# Nanobody substitutions at the interface with a HicA family toxin

The target is a type II toxin-antitoxin system HicA family toxin from Aphanothecaceae.

Target sequence: MNYPKIRYRELEKVILSLNFISLSTEGTQKVFEHPSGALIILPDYSENQEVSPTHIAAIARILDEFNIMNKLDFETFLENSLSFSTK

Starting nanobody, numbered sequentially along the chain: DVQLVESGGGLVHPGGSLRLSCAASGRTSSINAYGWFRQAPGKDREFVAAISLRGGYTYYADSVQGRFTISRDNDKNSVYLQMNSLKPEDTAVYYCAALTRSYDDNRRKRTFYWGRGTQVTVSS

Predicted structure:
Amino acid sequence: MNYPKIRYRELEKVILSLNFISLSTEGTQKVFEHPSGALIILPDYSENQEVSPTHIAAIARILDEFNIMNKLDFETFLENSLSFSTK
Amino acid sequence: DVQLVESGGGLVHPGGSLRLSCAASGRTSSINAYGWFRQAPGKDREFVAAISLRGGYTYYADSVQGRFTISRDNDKNSVYLQMNSLKPEDTAVYYCAALTRSYDDNRRKRTFYWGRGTQVTVSS
Repeated sequence: MNYPKIRYRELEKVILSLNFISLSTEGTQKVFEHPSGALIILPDYSENQEVSPTHIAAIARILDEFNIMNKLDFETFLENSLSFSTK
Repeated sequence: DVQLVESGGGLVHPGGSLRLSCAASGRTSSINAYGWFRQAPGKDREFVAAISLRGGYTYYADSVQGRFTISRDNDKNSVYLQMNSLKPEDTAVYYCAALTRSYDDNRRKRTFYWGRGTQVTVSS
């Protein structure tokens, strides 16, 4: 696993900064849509809950598949974003 | 080591615009990202904006999203903050920051370098 530990609220900010829009749902899932058509669906994380490495890897794959950000760039961006947000 | 010098601060009326500049010198090849922070009198320093040099990806604090734009000029080792629709709440000393990864450190250690700051005052 090459990804840093991240809380849901931090990951959400990263997703939104990449031009995703949070979608309202009737359920408890977290849903984000990108103009390219990419869709990120996550379970009902609380703000302080640490995000599973499996979900972070799935996000990285979606970003790469839709040409939003390659996996190496995502790893770097996530690390940088966390470094600035925790300072 | 990295030295950072901010410029472009000043006095501006609410609703106005201002552009901050930051010039980096020294070991600039080690820089992974630039950022802007600000500190109002009597308050803690807070994050404003960052740009990752790999890919040019940007990240903003909620309070400035849509109003501020960070950009860079790699040829000049410079980073900029365009501030539009300024509010009295934006009044602060603005600090340029550079985030480096040392080749002598373990890969989990990152070093911040800071400028001396430039004052921005938004007042009628």

All structures are predictions, and effects on binding are inferred from these computed complexes rather than measured.

## Binder positions facing target Phe84

The p.Ala50Trp variant is predicted to diminish binding relative to the starting design. Binder Ala50, in CDR2, lies against target Phe84, whereas the tryptophan variant cannot be placed reliably on the target. The indole may be hard to accommodate among these particular neighbours, and the starting design remains the baseline.

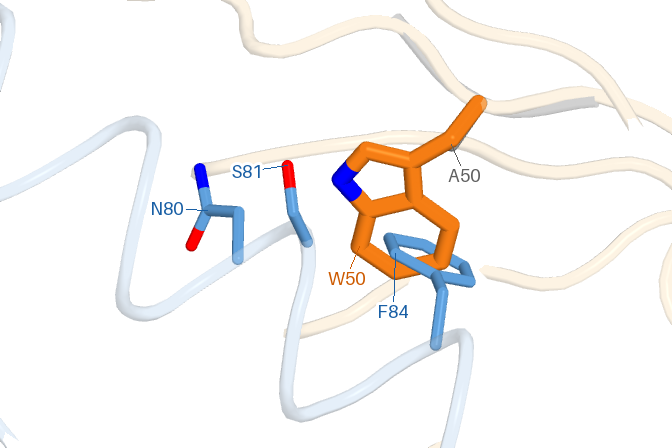
Close-up of p.Ala50Trp laid onto the earlier pose near target Asn80, Ser81 and Phe84, with the old side chain gray, the new one orange and target residues blue. In every panel, a dashed line is a polar contact in that particular model; the text follows the consensus of the predictions, so the two can differ.

With p.Ala33Trp, predicted affinity decreases. The methyl group of binder Ala33, in CDR1, rests against target Asn80 and Phe84, and no dependable complex emerges once it is replaced. There is probably too little room for a large ring, and alanine stays.

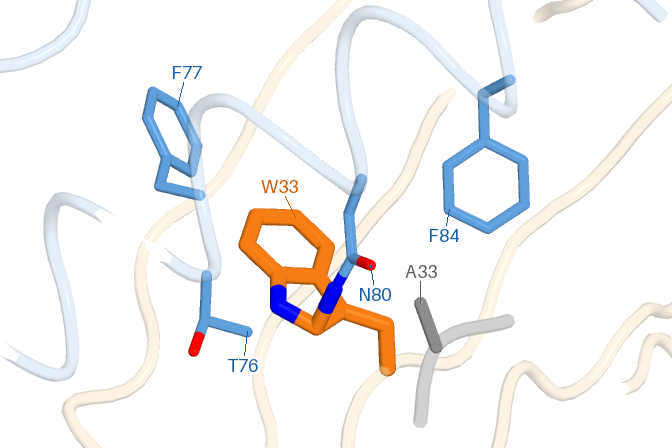
The p.Ala33Trp substitution with target Thr76, Phe77, Asn80 and Phe84.

## CDR1 and CDR3 along the target's Glu79–Phe84 stretch

The double variant p.Tyr34Asn + p.Arg101Tyr outperforms the baseline in silico and replaces it. Binder position 34, in CDR1, only grazes target Phe84 as either residue. In CDR3, position 101 exchanges a salt bridge with target Glu79 for a hydrogen bond to target Asn80. Binder Arg108 now pairs with Glu79, so the acid remains well compensated. Elsewhere, binder Asp62 gains a salt bridge with target Lys13, and binder Tyr59 reaches target Ser85. This comparison alone cannot apportion the credit.

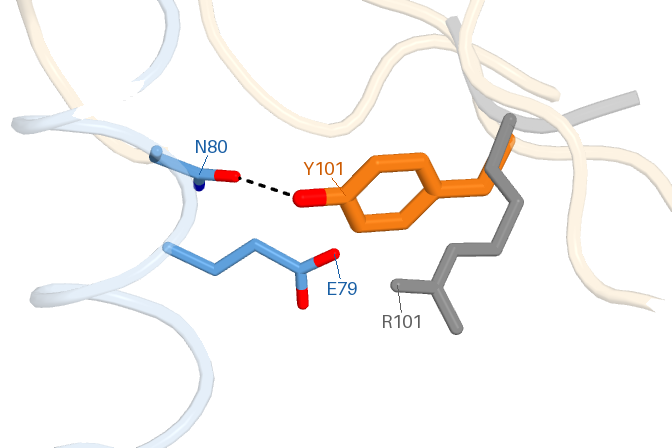
The p.Arg101Tyr substitution with target Glu79 and Asn80.

The reversion p.Asn34Tyr leaves predicted binding essentially unchanged. Contact with target Phe84 stays marginal. Binder Arg54 and Tyr101 gain contacts with target Thr76 and Glu79, respectively, while binder Asp62 and Arg110 lose their salt bridges. Position 34 thus seems to matter little, which points to Tyr101 as the source of the preceding gain. The baseline keeps Asn34.

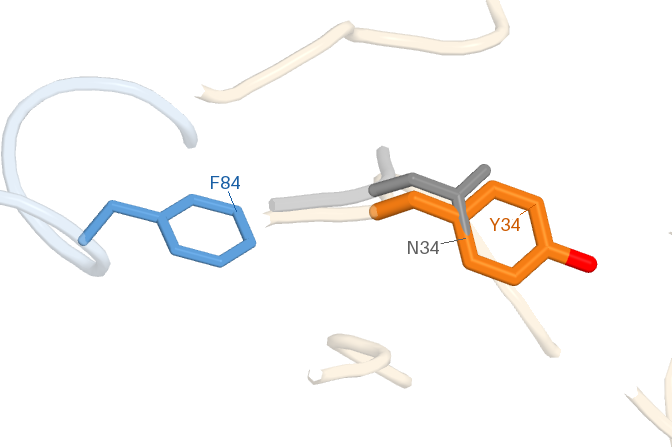
The p.Asn34Tyr substitution beside target Phe84.

## CDR2 opposite target Lys13

Predicted binding is stronger with p.Tyr59Leu, which is carried forward. Binder Tyr59 spans target Lys13, Val14, Ser81 and Ser85, while the smaller leucine touches only Lys13 and Ser81. The neighbouring binder Tyr60 gains a backbone hydrogen bond to Lys13, and binder Arg54 meets target Thr76, although binder Arg110 loses target Glu79. A compact aliphatic side chain may let this strand settle closer to the target helix.

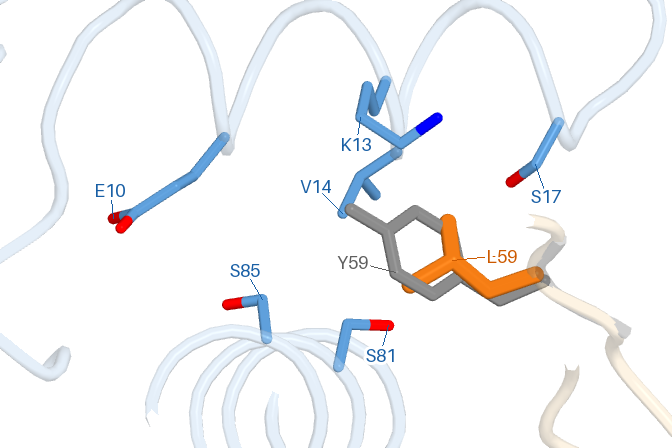
The p.Tyr59Leu substitution with target Glu10, Lys13, Val14, Ser17, Ser81 and Ser85.

## CDR2 and CDR3 around target Phe77 and Asn80

The p.Ser52Ile + p.Thr100Glu variant ranks far lower than the baseline. Binder Ser52, in CDR2, hydrogen-bonds to target Asn80; isoleucine instead makes nonpolar contact with that residue and target Phe77. Binder position 100, in CDR3, has no consistent partner before or after, and the backbone bond from binder Tyr60 to target Lys13 disappears. Either the branched side chain beside a polar amide or the added negative charge could be responsible. Neither is kept.

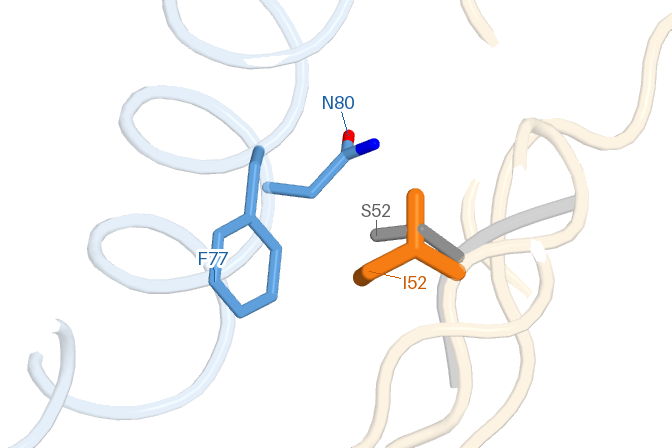
The p.Ser52Ile substitution with target Phe77 and Asn80.

For p.Ser52Ile + p.Tyr57Trp, predicted affinity decreases sharply, and the baseline stands. Binder Ile52 again trades the hydrogen bond for contact with target Phe77 and Asn80. Binder Trp57, also in CDR2, retains the tyrosine's contacts with target Leu18, Met69 and Phe77 but not Asp73. Binder Arg54 loses target Leu72 and Thr76, and binder Leu59 loses target Lys13. The added bulk may shift the loop, though the two effects are not separated here.

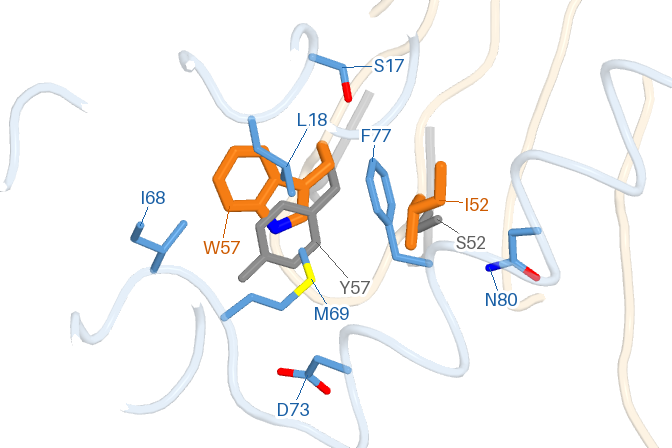
The p.Ser52Ile + p.Tyr57Trp variant with target Ser17, Leu18, Ile68, Met69, Asp73, Phe77 and Asn80.

The reversion p.Tyr101Arg underperforms in silico. Binder Tyr101 lies against target Glu79 and hydrogen-bonds to target Asn80, whereas arginine offers only a salt bridge with Glu79. This isolates the benefit of tyrosine, which is retained. A ring with a hydroxyl plausibly adds more than another positive charge in an already arginine-rich loop.

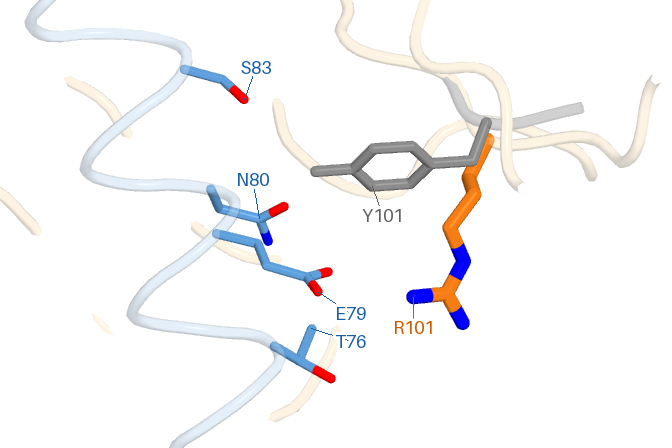
The p.Tyr101Arg substitution with target Thr76, Glu79, Asn80 and Ser83.

On its own, p.Tyr57Trp gives much weaker predicted binding and is not adopted. The indole covers target Leu18, Met69 and Phe77 but again misses Asp73. Binder Arg54 loses target Thr76, while binder Asn32 gains a hydrogen bond to target Asn80. These modest changes do not fully explain so large a drop, but tryptophan can evidently incur one without Ile52.

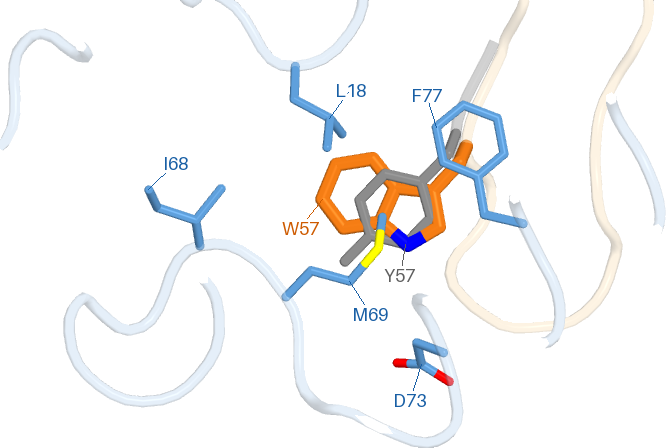
The p.Tyr57Trp substitution with target Leu18, Ile68, Met69, Asp73 and Phe77.

The combination p.Ser52Arg + p.Phe112Ala is predicted to diminish binding greatly, leaving the baseline in place. The complex can no longer be modelled with confidence. A long, charged side chain replaces the binder serine that bonds to target Asn80, and CDR3 loses the ring that contacts target Ser83, Phe84 and Lys87. Crowding at the first site, a gap at the second, or both could account for this.

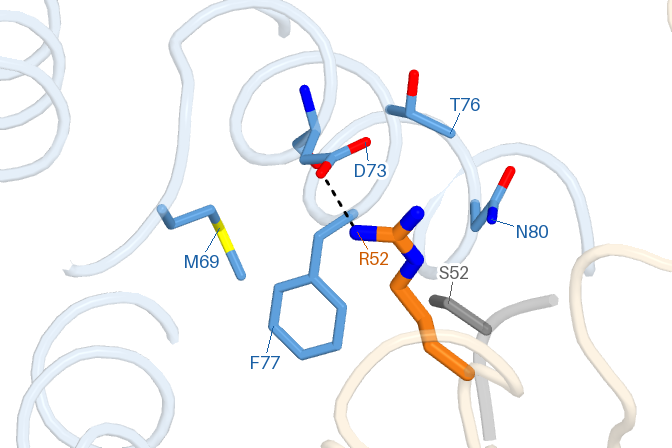
The p.Ser52Arg substitution with target Met69, Asp73, Thr76, Phe77 and Asn80.

The p.Ala50Trp + p.Tyr57Trp variant is predicted to boost binding and becomes the baseline. Where binder Ala50 touches only target Phe84, Trp50 covers Phe77, Asn80, Ser81 and Phe84. Binder Trp57 now holds all of the tyrosine's partners, including target Asp73. Binder Leu59 reaches target Phe77, and binder Tyr101 reaches target Thr76. Target Asn80 gains a hydrogen bond from binder Asn32 while losing binder Ser52 and Ala33, and binder Arg54 leaves target Leu72.

Each tryptophan is unfavourable when tested singly, so the two may fit together around target Phe77 in a way neither manages alone. However, the lone p.Ala50Trp test uses the starting sequence, so intervening substitutions, such as the smaller Leu59, may also make room.

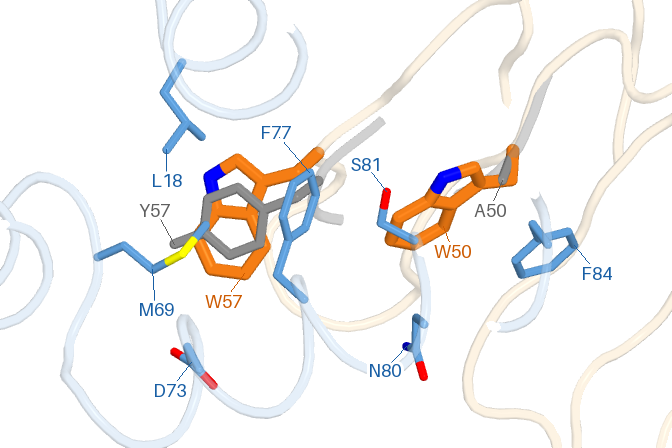
The p.Ala50Trp + p.Tyr57Trp variant with target Leu18, Met69, Asp73, Phe77, Asn80, Ser81 and Phe84.

## The C-terminal part of CDR3

With p.Arg110Leu + p.Phe112Gly, predicted binding is far weaker, and the pair is rejected. In the baseline, binder Arg110 pairs with target Glu79, and binder Phe112 rests against target Ser83, Phe84 and Lys87. The variant docks differently: Leu110 meets target Leu23, Thr25 and Val31 and forms backbone hydrogen bonds with Ser24 and Glu26, while Gly112 has no lasting partner. Removing a charge and a ring together probably destabilizes the original arrangement.

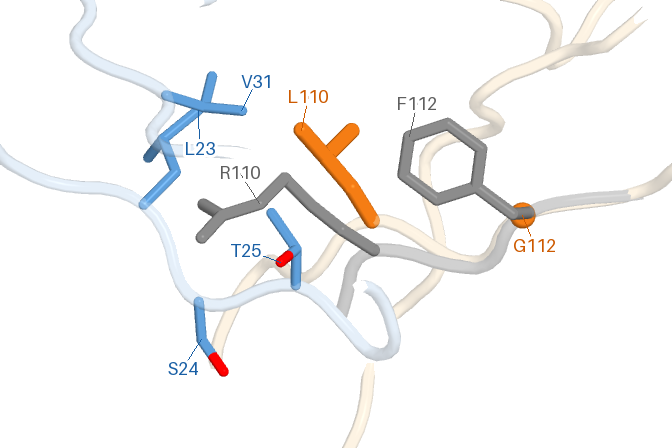
The p.Arg110Leu + p.Phe112Gly variant, with the old binder laid onto the new pose, beside target Leu23, Ser24, Thr25 and Val31.

The p.Arg110Lys variant ranks about level with the baseline, which keeps arginine. Lysine preserves the salt bridge with target Glu79 and adds a hydrogen bond to target Ser83, while binder Tyr101 loses target Thr76. Either long, basic side chain appears adequate here.

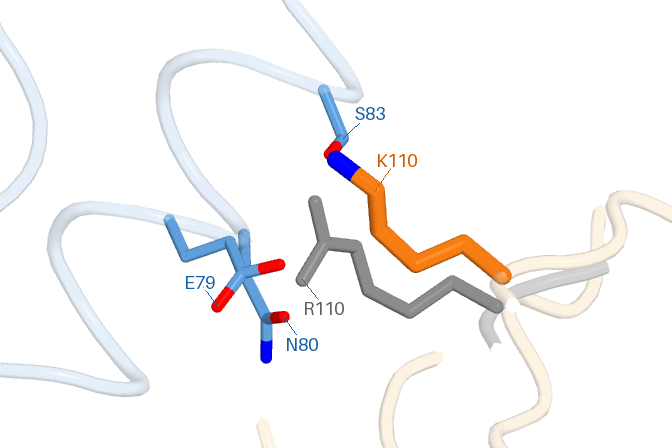
The p.Arg110Lys substitution with target Glu79, Asn80 and Ser83.

## Binder contacts from target Asp73 to Lys87

Predicted affinity decreases steeply with p.Asn32Gly + p.Arg54Gln, and neither substitution is retained. Glycine removes the CDR1 side chain at the position that hydrogen-bonds to target Asn80, and neutral glutamine cannot reproduce the CDR2 salt bridge with target Asp73. No reliable binding mode is found. These polar links may help orient the nanobody, but their separate importance is unresolved.

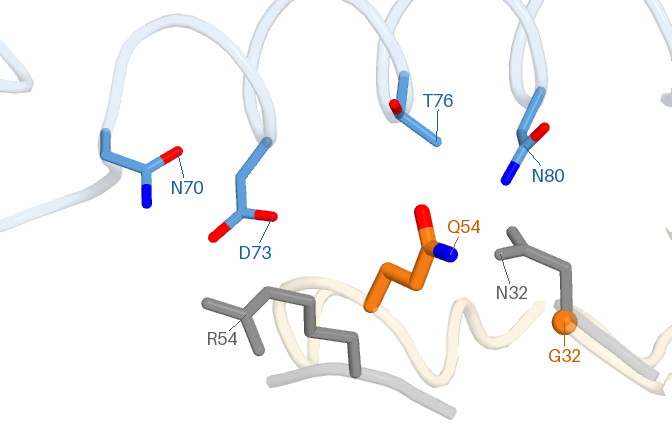
The p.Asn32Gly + p.Arg54Gln variant laid onto the earlier pose, with target Asn70, Asp73, Thr76 and Asn80.

The p.Gly35Arg variant underperforms by a wide margin in silico and is discarded. Binder Gly35, in CDR1, makes only slight contact with target Phe84, yet arginine leaves the placement of the nanobody uncertain. The absence of a side chain probably leaves space that the target's ring needs.

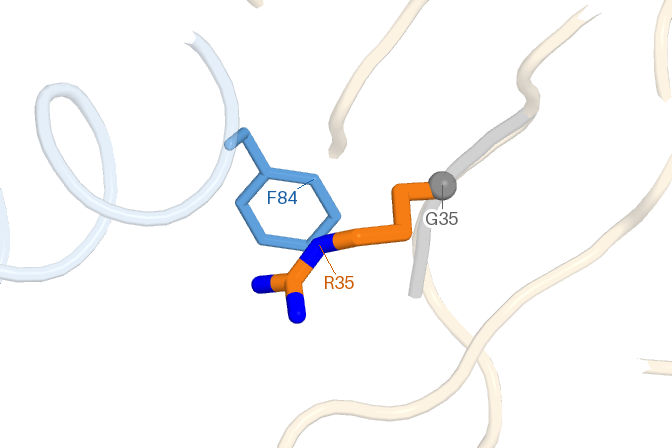
The p.Gly35Arg variant laid onto the earlier pose, beside target Phe84.

The p.Phe112Tyr substitution ranks far lower, so phenylalanine stays. Binder Tyr112 still contacts target Phe84 and Lys87, and its contact with target Ser83 becomes a hydrogen bond. The contacts do not explain the size of the loss, although the hydroxyl may be costly to accommodate.

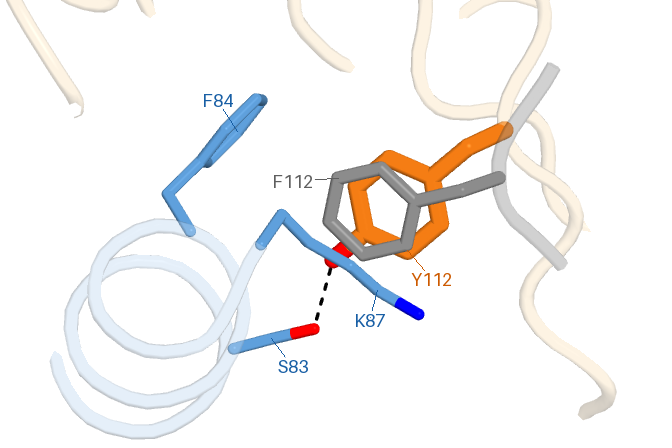
The p.Phe112Tyr substitution with target Ser83, Phe84 and Lys87.

## The resulting interface

The best design carries p.Tyr34Asn + p.Ala50Trp + p.Tyr57Trp + p.Tyr59Leu + p.Arg101Tyr. It ranks far higher than the starting nanobody, and its interface is predicted with confidence.

Final sequence: DVQLVESGGGLVHPGGSLRLSCAASGRTSSINANGWFRQAPGKDREFVAWISLRGGWTLYADSVQGRFTISRDNDKNSVYLQMNSLKPEDTAVYYCAALTYSYDDNRRKRTFYWGRGTQVTVSS

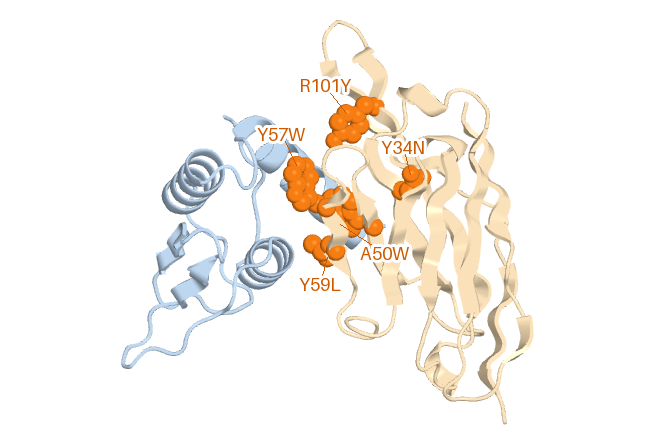
The whole final complex, with the target pale blue, the binder pale orange and side chains that differ from the start as orange spheres.

The predictions favor a largely nonpolar enclosure for target Phe84, formed by binder Ala33, Phe37, Phe47, Trp50, Leu99 and Phe112. Around target Phe77, they favor binder Trp50 and Trp57 together, with leucine at position 59. Trp57 extends this surface to target Leu18 and Met69.

Polar partners complete the modelled interface. Target Asn80 hydrogen-bonds with binder Asn32 and Tyr101, and tyrosine is preferred to arginine at the latter site. Target Asp73 pairs with binder Arg54, and target Glu79 with binder Arg108 and either arginine or lysine at 110. Target Lys13 engages binder Asp62 and the backbone of Tyr60. Binder position 34 accepts asparagine or tyrosine.

The predictions argue against bulky side chains at binder positions 33 and 35, either CDR2 tryptophan introduced alone, and even an added hydroxyl on Phe112. Enlarging Ser52, shrinking Phe112, or removing the charge at 54 or 110 also fares poorly, though each is tested only alongside another substitution.